The target is an AbrB/MazE/SpoVT family DNA-binding domain-containing protein from Streptomyces, possibly a single domain of it, with the sequence: MRRKHQQRSTAMAAGEVAGVPCMLKWPAQVSRWRAGRLLAGANPLIWKSTFGNQATLPADLRKVGVRSPSLREAVAVNPGCRVVECNSSDGEVLIAVMPSELALVIGALGKV

The starting design is a 64-residue helical minibinder: SILKSLEIKLLEIFAKLSDPAEKIGKALDLGREMAKVKDKDIREEGAEIVEEFINNVIFNHINN

Structure prediction before any mutation:
Amino acid sequence: MRRKHQQRSTAMAAGEVAGVPCMLKWPAQVSRWRAGRLLAGANPLIWKSTFGNQATLPADLRKVGVRSPSLREAVAVNPGCRVVECNSSDGEVLIAVMPSELALVIGALGKV
Amino acid sequence: SILKSLEIKLLEIFAKLSDPAEKIGKALDLGREMAKVKDKDIREEGAEIVEEFINNVIFNHINN
């Protein structure tokens, strides 16, 4: 178990290498939320499902907003998370992530 | 509606309980009640909602 004050830098590095825990919804492909991790250091971004599937997110992915989950979404993605809304040539992509990880995800998306 | 009531009850479970096993147990109780609903489409959607809630609880417990 790691000590908390050391963990801030370690957790950031681990999130960038091992991925940021999040839920993904990409309705053009699958109309369900899927649990996994976002590899925030990759370009284009890569999302890995908990069960081994991987998706390379569209290279033109662009954040268009951040919001709280709707009632129905909050059942599937943790009511305390934030939903990052993105557009792309392959449709809308939604990324649900806990507030502590939000800045990392937004930073990865905002590089353009 | 029956599905909206289910969603509200699941969110109450999330907010009021801290133990993942207890959350899952309560959600399974709701799933058993949904299994008694006569309308097939509502039954199936309710089962999906409960399953997604349970997976969310497990995911957050294990990975976060």

The site centers on a helical stretch of the target, where L71, A74, V75, A76 and V77 form a nonpolar surface beside the positively charged R72. The loop residues N78 and P79 follow this helix. Nearby lie R32, in another loop, and a strand surface that includes P21, M23 and A35. The binder meets the site with its first helix, through K4, E7, L11 and F14, and with its third, through E48, I49, E52, F53, N56, F59 and N60.

All structures and binding effects described here are model predictions, and experiments might show something different. Each variant makes one change to the baseline, meaning the best design so far, and is compared with it.

The first variant, F14M, is computed to be unfavorable. In the baseline, the ring of F14 extends from the binder's first helix to rest against the target's N78 and P79. With methionine there, the model cannot place the binder reliably, so the new contacts are unknown. Aromatic rings stack well against proline, and a flexible, narrower side chain probably makes a poorer cover for P79. F14 stays.

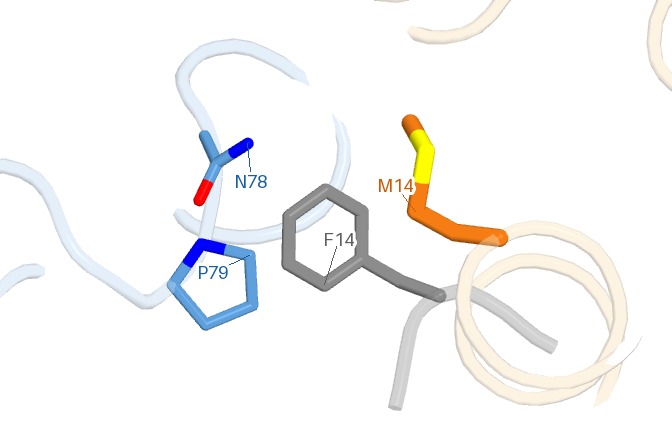
F14M beside target residues N78 and P79, with the old side chain in gray, the new one in orange and the target's residues in blue. These views use one predicted model apiece and draw its polar contacts as dashes; a bond that most other predictions lack is treated as absent in the text.

E52Y, in the third helix, is computed to be strongly unfavorable. The baseline glutamate forms a salt bridge with the target's R72 and lies against A76, whereas the tyrosine variant has no dependable binding arrangement. The change removes a charge and adds a bulky ring at once. One plausible reading is that the ring fits poorly near A76, but this variant alone cannot separate the two effects.

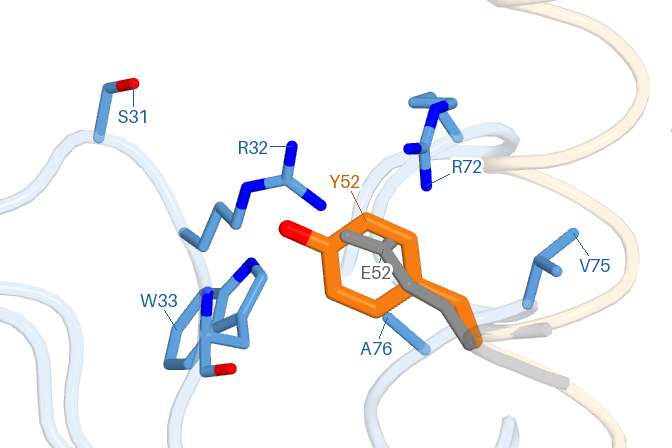
E52Y, laid onto the baseline's pose, with target residues including R32, W33, R72 and A76.

For L11M, the computed effect is unfavorable. The binder's L11 nestles among L71, A74 and V75 on the target helix, and the methionine variant's position on the target is uncertain. Both side chains are nonpolar and similar in volume, which suggests that shape matters here. A branched leucine may fill this patch more snugly than an unbranched chain does.

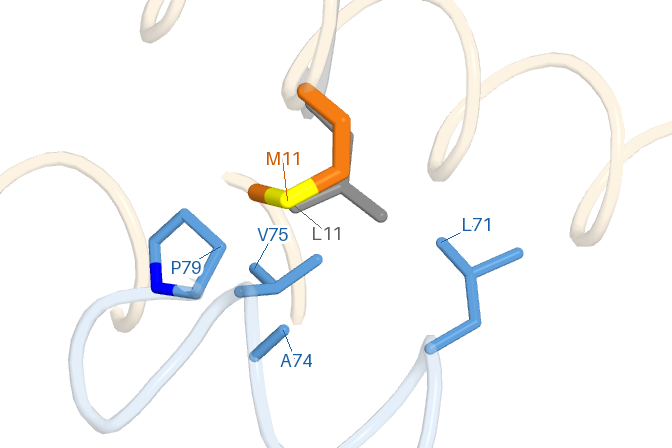
L11M with target residues L71, A74, V75 and P79.

Reversing a charge with E52R is computed to be highly unfavorable. Glutamate pairs with the target's R72 and touches A76, but no trustworthy complex emerges with arginine. The change would put a long, positive side chain near both R72 and R32 of the target, so repulsion is a likely cause, perhaps along with crowding. The baseline is still the starting design.

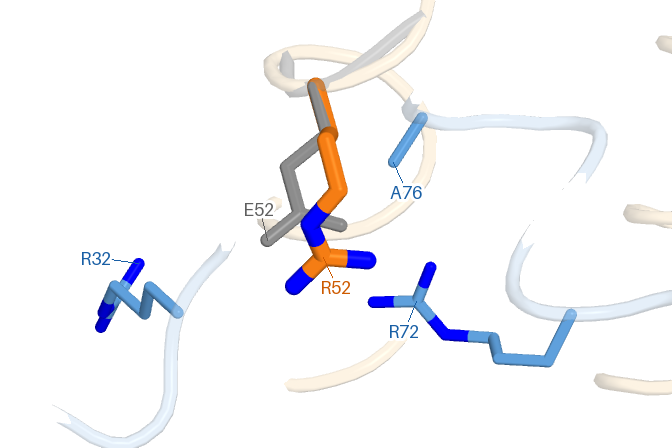
E52R, laid onto the baseline's pose, with target residues R32, R72 and A76.

Shortening an acidic side chain with E7D is computed to be unfavorable. Like the glutamate it replaces, D7 touches the target's L71, R72 and V75. It also gains a salt bridge with R72, and the binder's L10 comes into contact with V75. These gains do not explain the result. Aspartate is a poorer helix former than glutamate, which may outweigh them, and E7 is retained.

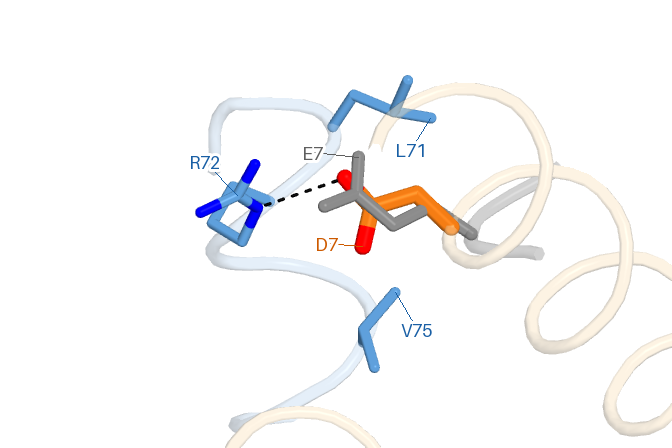
E7D with target residues L71, R72 and V75.

The variant I49E is computed to be very unfavorable. The binder's I49 lies against the target's R72, and with glutamate in its place the model finds no convincing way to dock the binder. An acid beside an arginine may look attractive, but arginine also has a hydrocarbon stem that benefits from nonpolar company. Isoleucine probably supplies that, while glutamate would bring a charge into a partly buried spot.

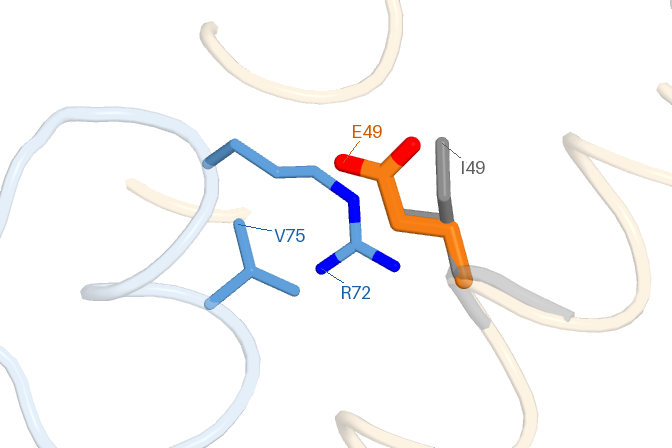
I49E, laid onto the baseline's pose, with target residues R72 and V75.

Near the end of the third helix, F59N is computed to be unfavorable. F59 covers the target's P21, M23 and A35, and the asparagine variant cannot be placed with any certainty. A small polar amide is a poor match for these nonpolar strand residues, so the loss of hydrophobic cover is the likely explanation.

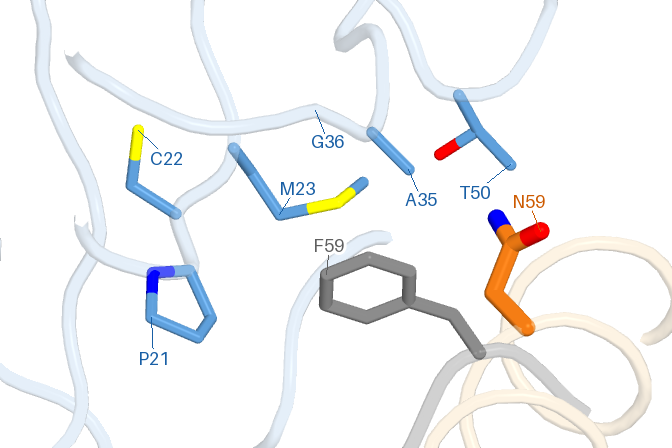
F59N with target residues including P21, M23 and A35.

The change E52Q is computed to be favorable. Glutamine keeps the contact with the target's A76 but gives up the salt bridge with R72. That arginine now pairs with the binder's E45, and the binder's L10 meets the target's V75. Position 52 therefore does not need a negative charge. Taken with the tyrosine and arginine variants, the result suggests that it needs a side chain of about glutamate's size that carries no positive charge. E52Q enters the baseline.

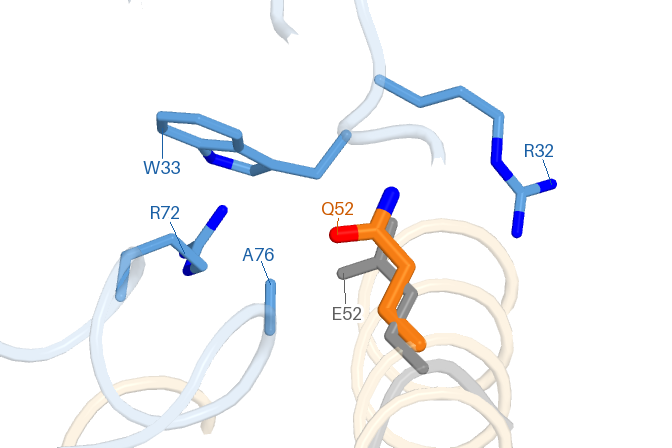
E52Q with target residues R32, W33, R72 and A76.

On this new baseline, L10T is computed to be strongly unfavorable. The binder's L10 reaches the target's V75, while the threonine variant yields no reliable complex. Threonine is shorter, more polar and branched close to the backbone, a shape that helices accommodate poorly. It may both withdraw cover from V75 and unsettle the first helix, so leucine remains.

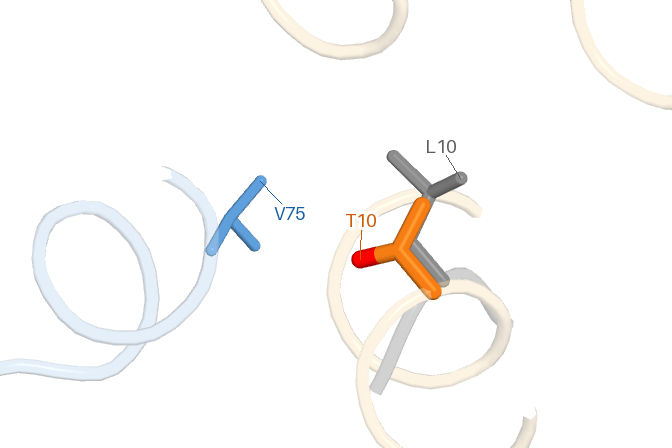
L10T with target residue V75.

With Q52P, the change is computed to be highly unfavorable. Q52 rests against the target's A76, and proline leaves the binder's placement unresolved. Proline lacks the backbone amide hydrogen that a helix needs and tends to kink it. Here it probably distorts the third helix, which carries much of the interface.

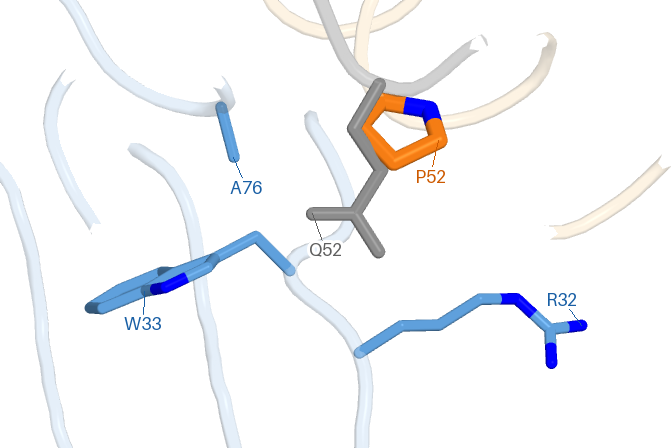
Q52P with target residues R32, W33 and A76.

N60H is computed to be strongly favorable. The binder's N60 touches the target's N78 and forms a hydrogen bond with it. Histidine stays against N78, but makes its hydrogen bond to the backbone of V77 and also reaches M98. The imidazole ring seems well suited to this mixed surface, offering a polar nitrogen to the backbone and a flat surface to the methionine. H60 is carried forward with Q52.

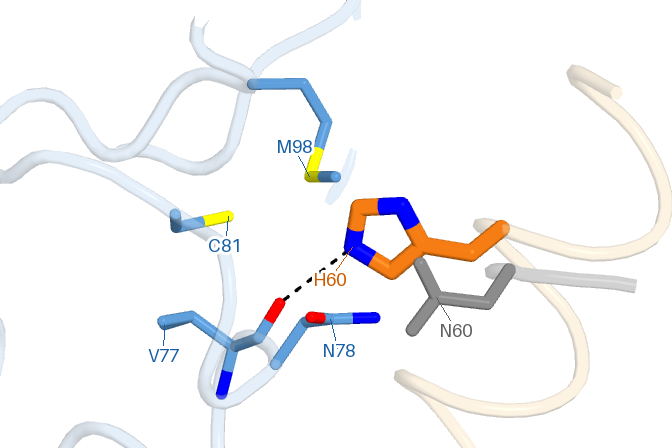
N60H with target residues V77, N78, C81 and M98.

At the start of the binder's first helix, K4E is computed to be essentially neutral. Lysine and glutamate both lie against the target's L71. Because opposite charges fare alike, the contact probably comes from the hydrocarbon portion that the two side chains share, with the charged tip toward solvent. The baseline keeps K4.

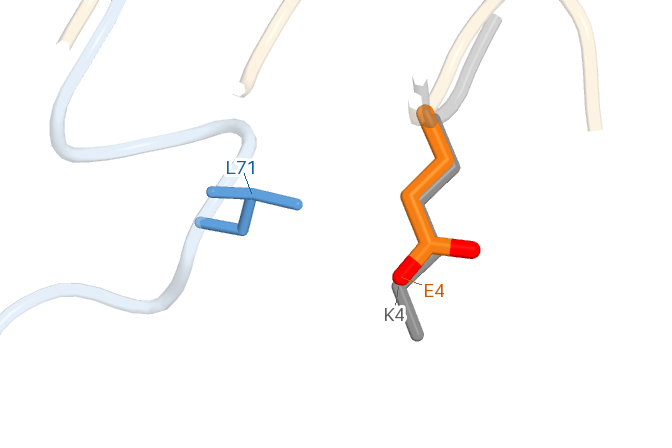
K4E with target residue L71.

Lengthening an amide side chain with N56Q is computed to be favorable. In the current baseline, N56 donates a hydrogen bond to the backbone of the target's V75 and touches A76, V77 and N78. Q56 has the same partners, so the contacts alone do not account for the gain. The extra methylene may allow better hydrogen-bond geometry, and glutamine is also more comfortable in a helix than asparagine. Q56 joins Q52 and H60 in the baseline.

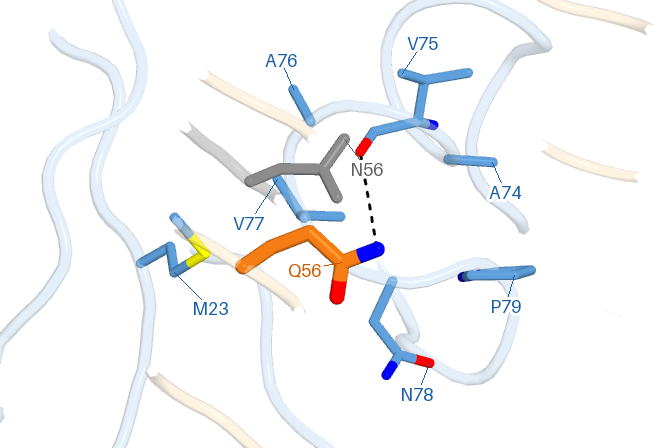
N56Q with target residues including V75, A76, V77 and N78.

At the same position, Q56P is computed to be very unfavorable. The glutamine bonds to the target's V75 backbone and lies along A76, V77 and N78, whereas the proline variant has no credible docked structure. Proline cannot donate that hydrogen bond, and it is also likely to bend the helix at the center of the interface.

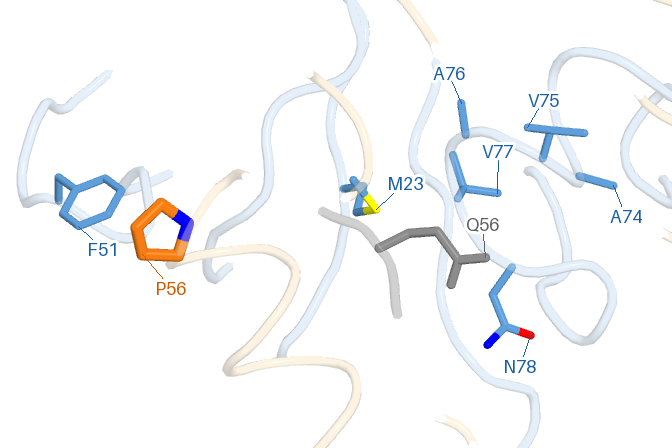
Q56P, laid onto the baseline's pose, with target residues including V75, A76, V77 and N78.

The computed effect of L3V is about neutral, and the change is not kept. Both leucine and valine at this binder position only graze the target's R72, so there is little direct interaction to lose. The binder's L10 also loses its contact with V75, at no evident cost. This suggests that the penalty for L10T involves more than that contact, perhaps the stability of the binder itself.

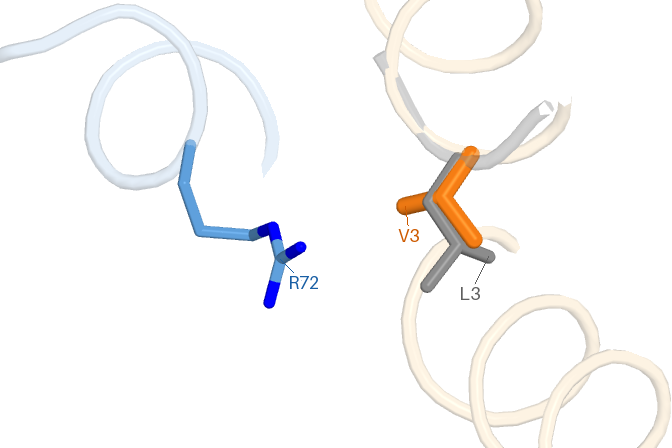
L3V with target residue R72.

At the binder's C-terminus, N64Q is computed to make no appreciable difference. N64 brushes the target's R2 and K4, and Q64 makes no lasting contact with the target. Such a loose terminal residue probably contributes little with either amide, and N64 stays.

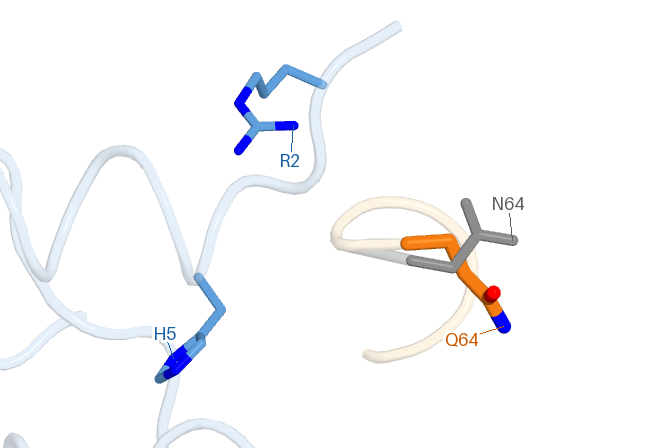
N64Q with target residues R2 and H5.

The best design combines E52Q, N56Q and N60H, all in the third helix. It is computed to be far more favorable than the starting design, and its interface is predicted with confidence. Its sequence is: SILKSLEIKLLEIFAKLSDPAEKIGKALDLGREMAKVKDKDIREEGAEIVEQFINQVIFHHINN

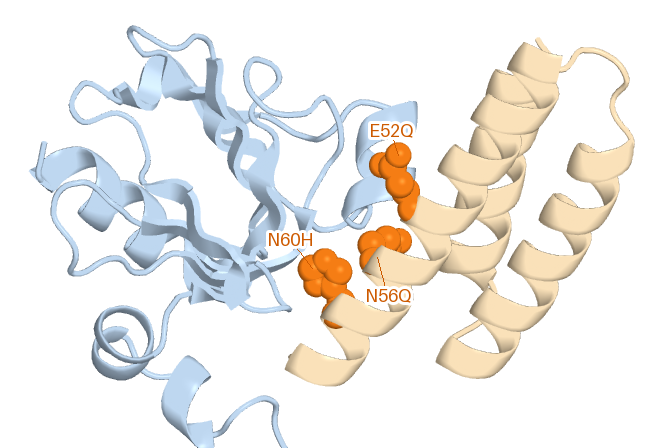
The final complex, with the target in pale blue, the binder in pale orange and the side chains that differ from the start as orange spheres.

For this target, the predictions favor a binder that covers the nonpolar surfaces with well-shaped hydrophobic side chains. L10, L11 and F53 gather around the target's V75, F14 rests on P79, I49 lies along R72, and F59 spreads over the strands around P21, M23 and A35. Leucine is preferred to methionine at binder position 11, and phenylalanine to methionine at 14.

Where the target helix ends, the predictions favor neutral polar side chains: glutamine at 52 against A76, glutamine at 56 bonding to the V75 backbone, and histidine at 60 bonding to the V77 backbone while touching M98. Around this core, the binder's E7 and E45 pair with the target's R72, E48 and E51 pair with R32, and N63 forms a hydrogen bond with R37. Binder positions 3, 4 and 64 tolerate the changes tried.

The predictions argue against polar replacements at positions 10, 49 and 59, aspartate at 7, a bulky or positive side chain at 52, and proline within the third helix. A salt bridge is not in itself a sign of better predicted binding here, since one variant gains one and fares worse, while another hands one to a different residue and improves.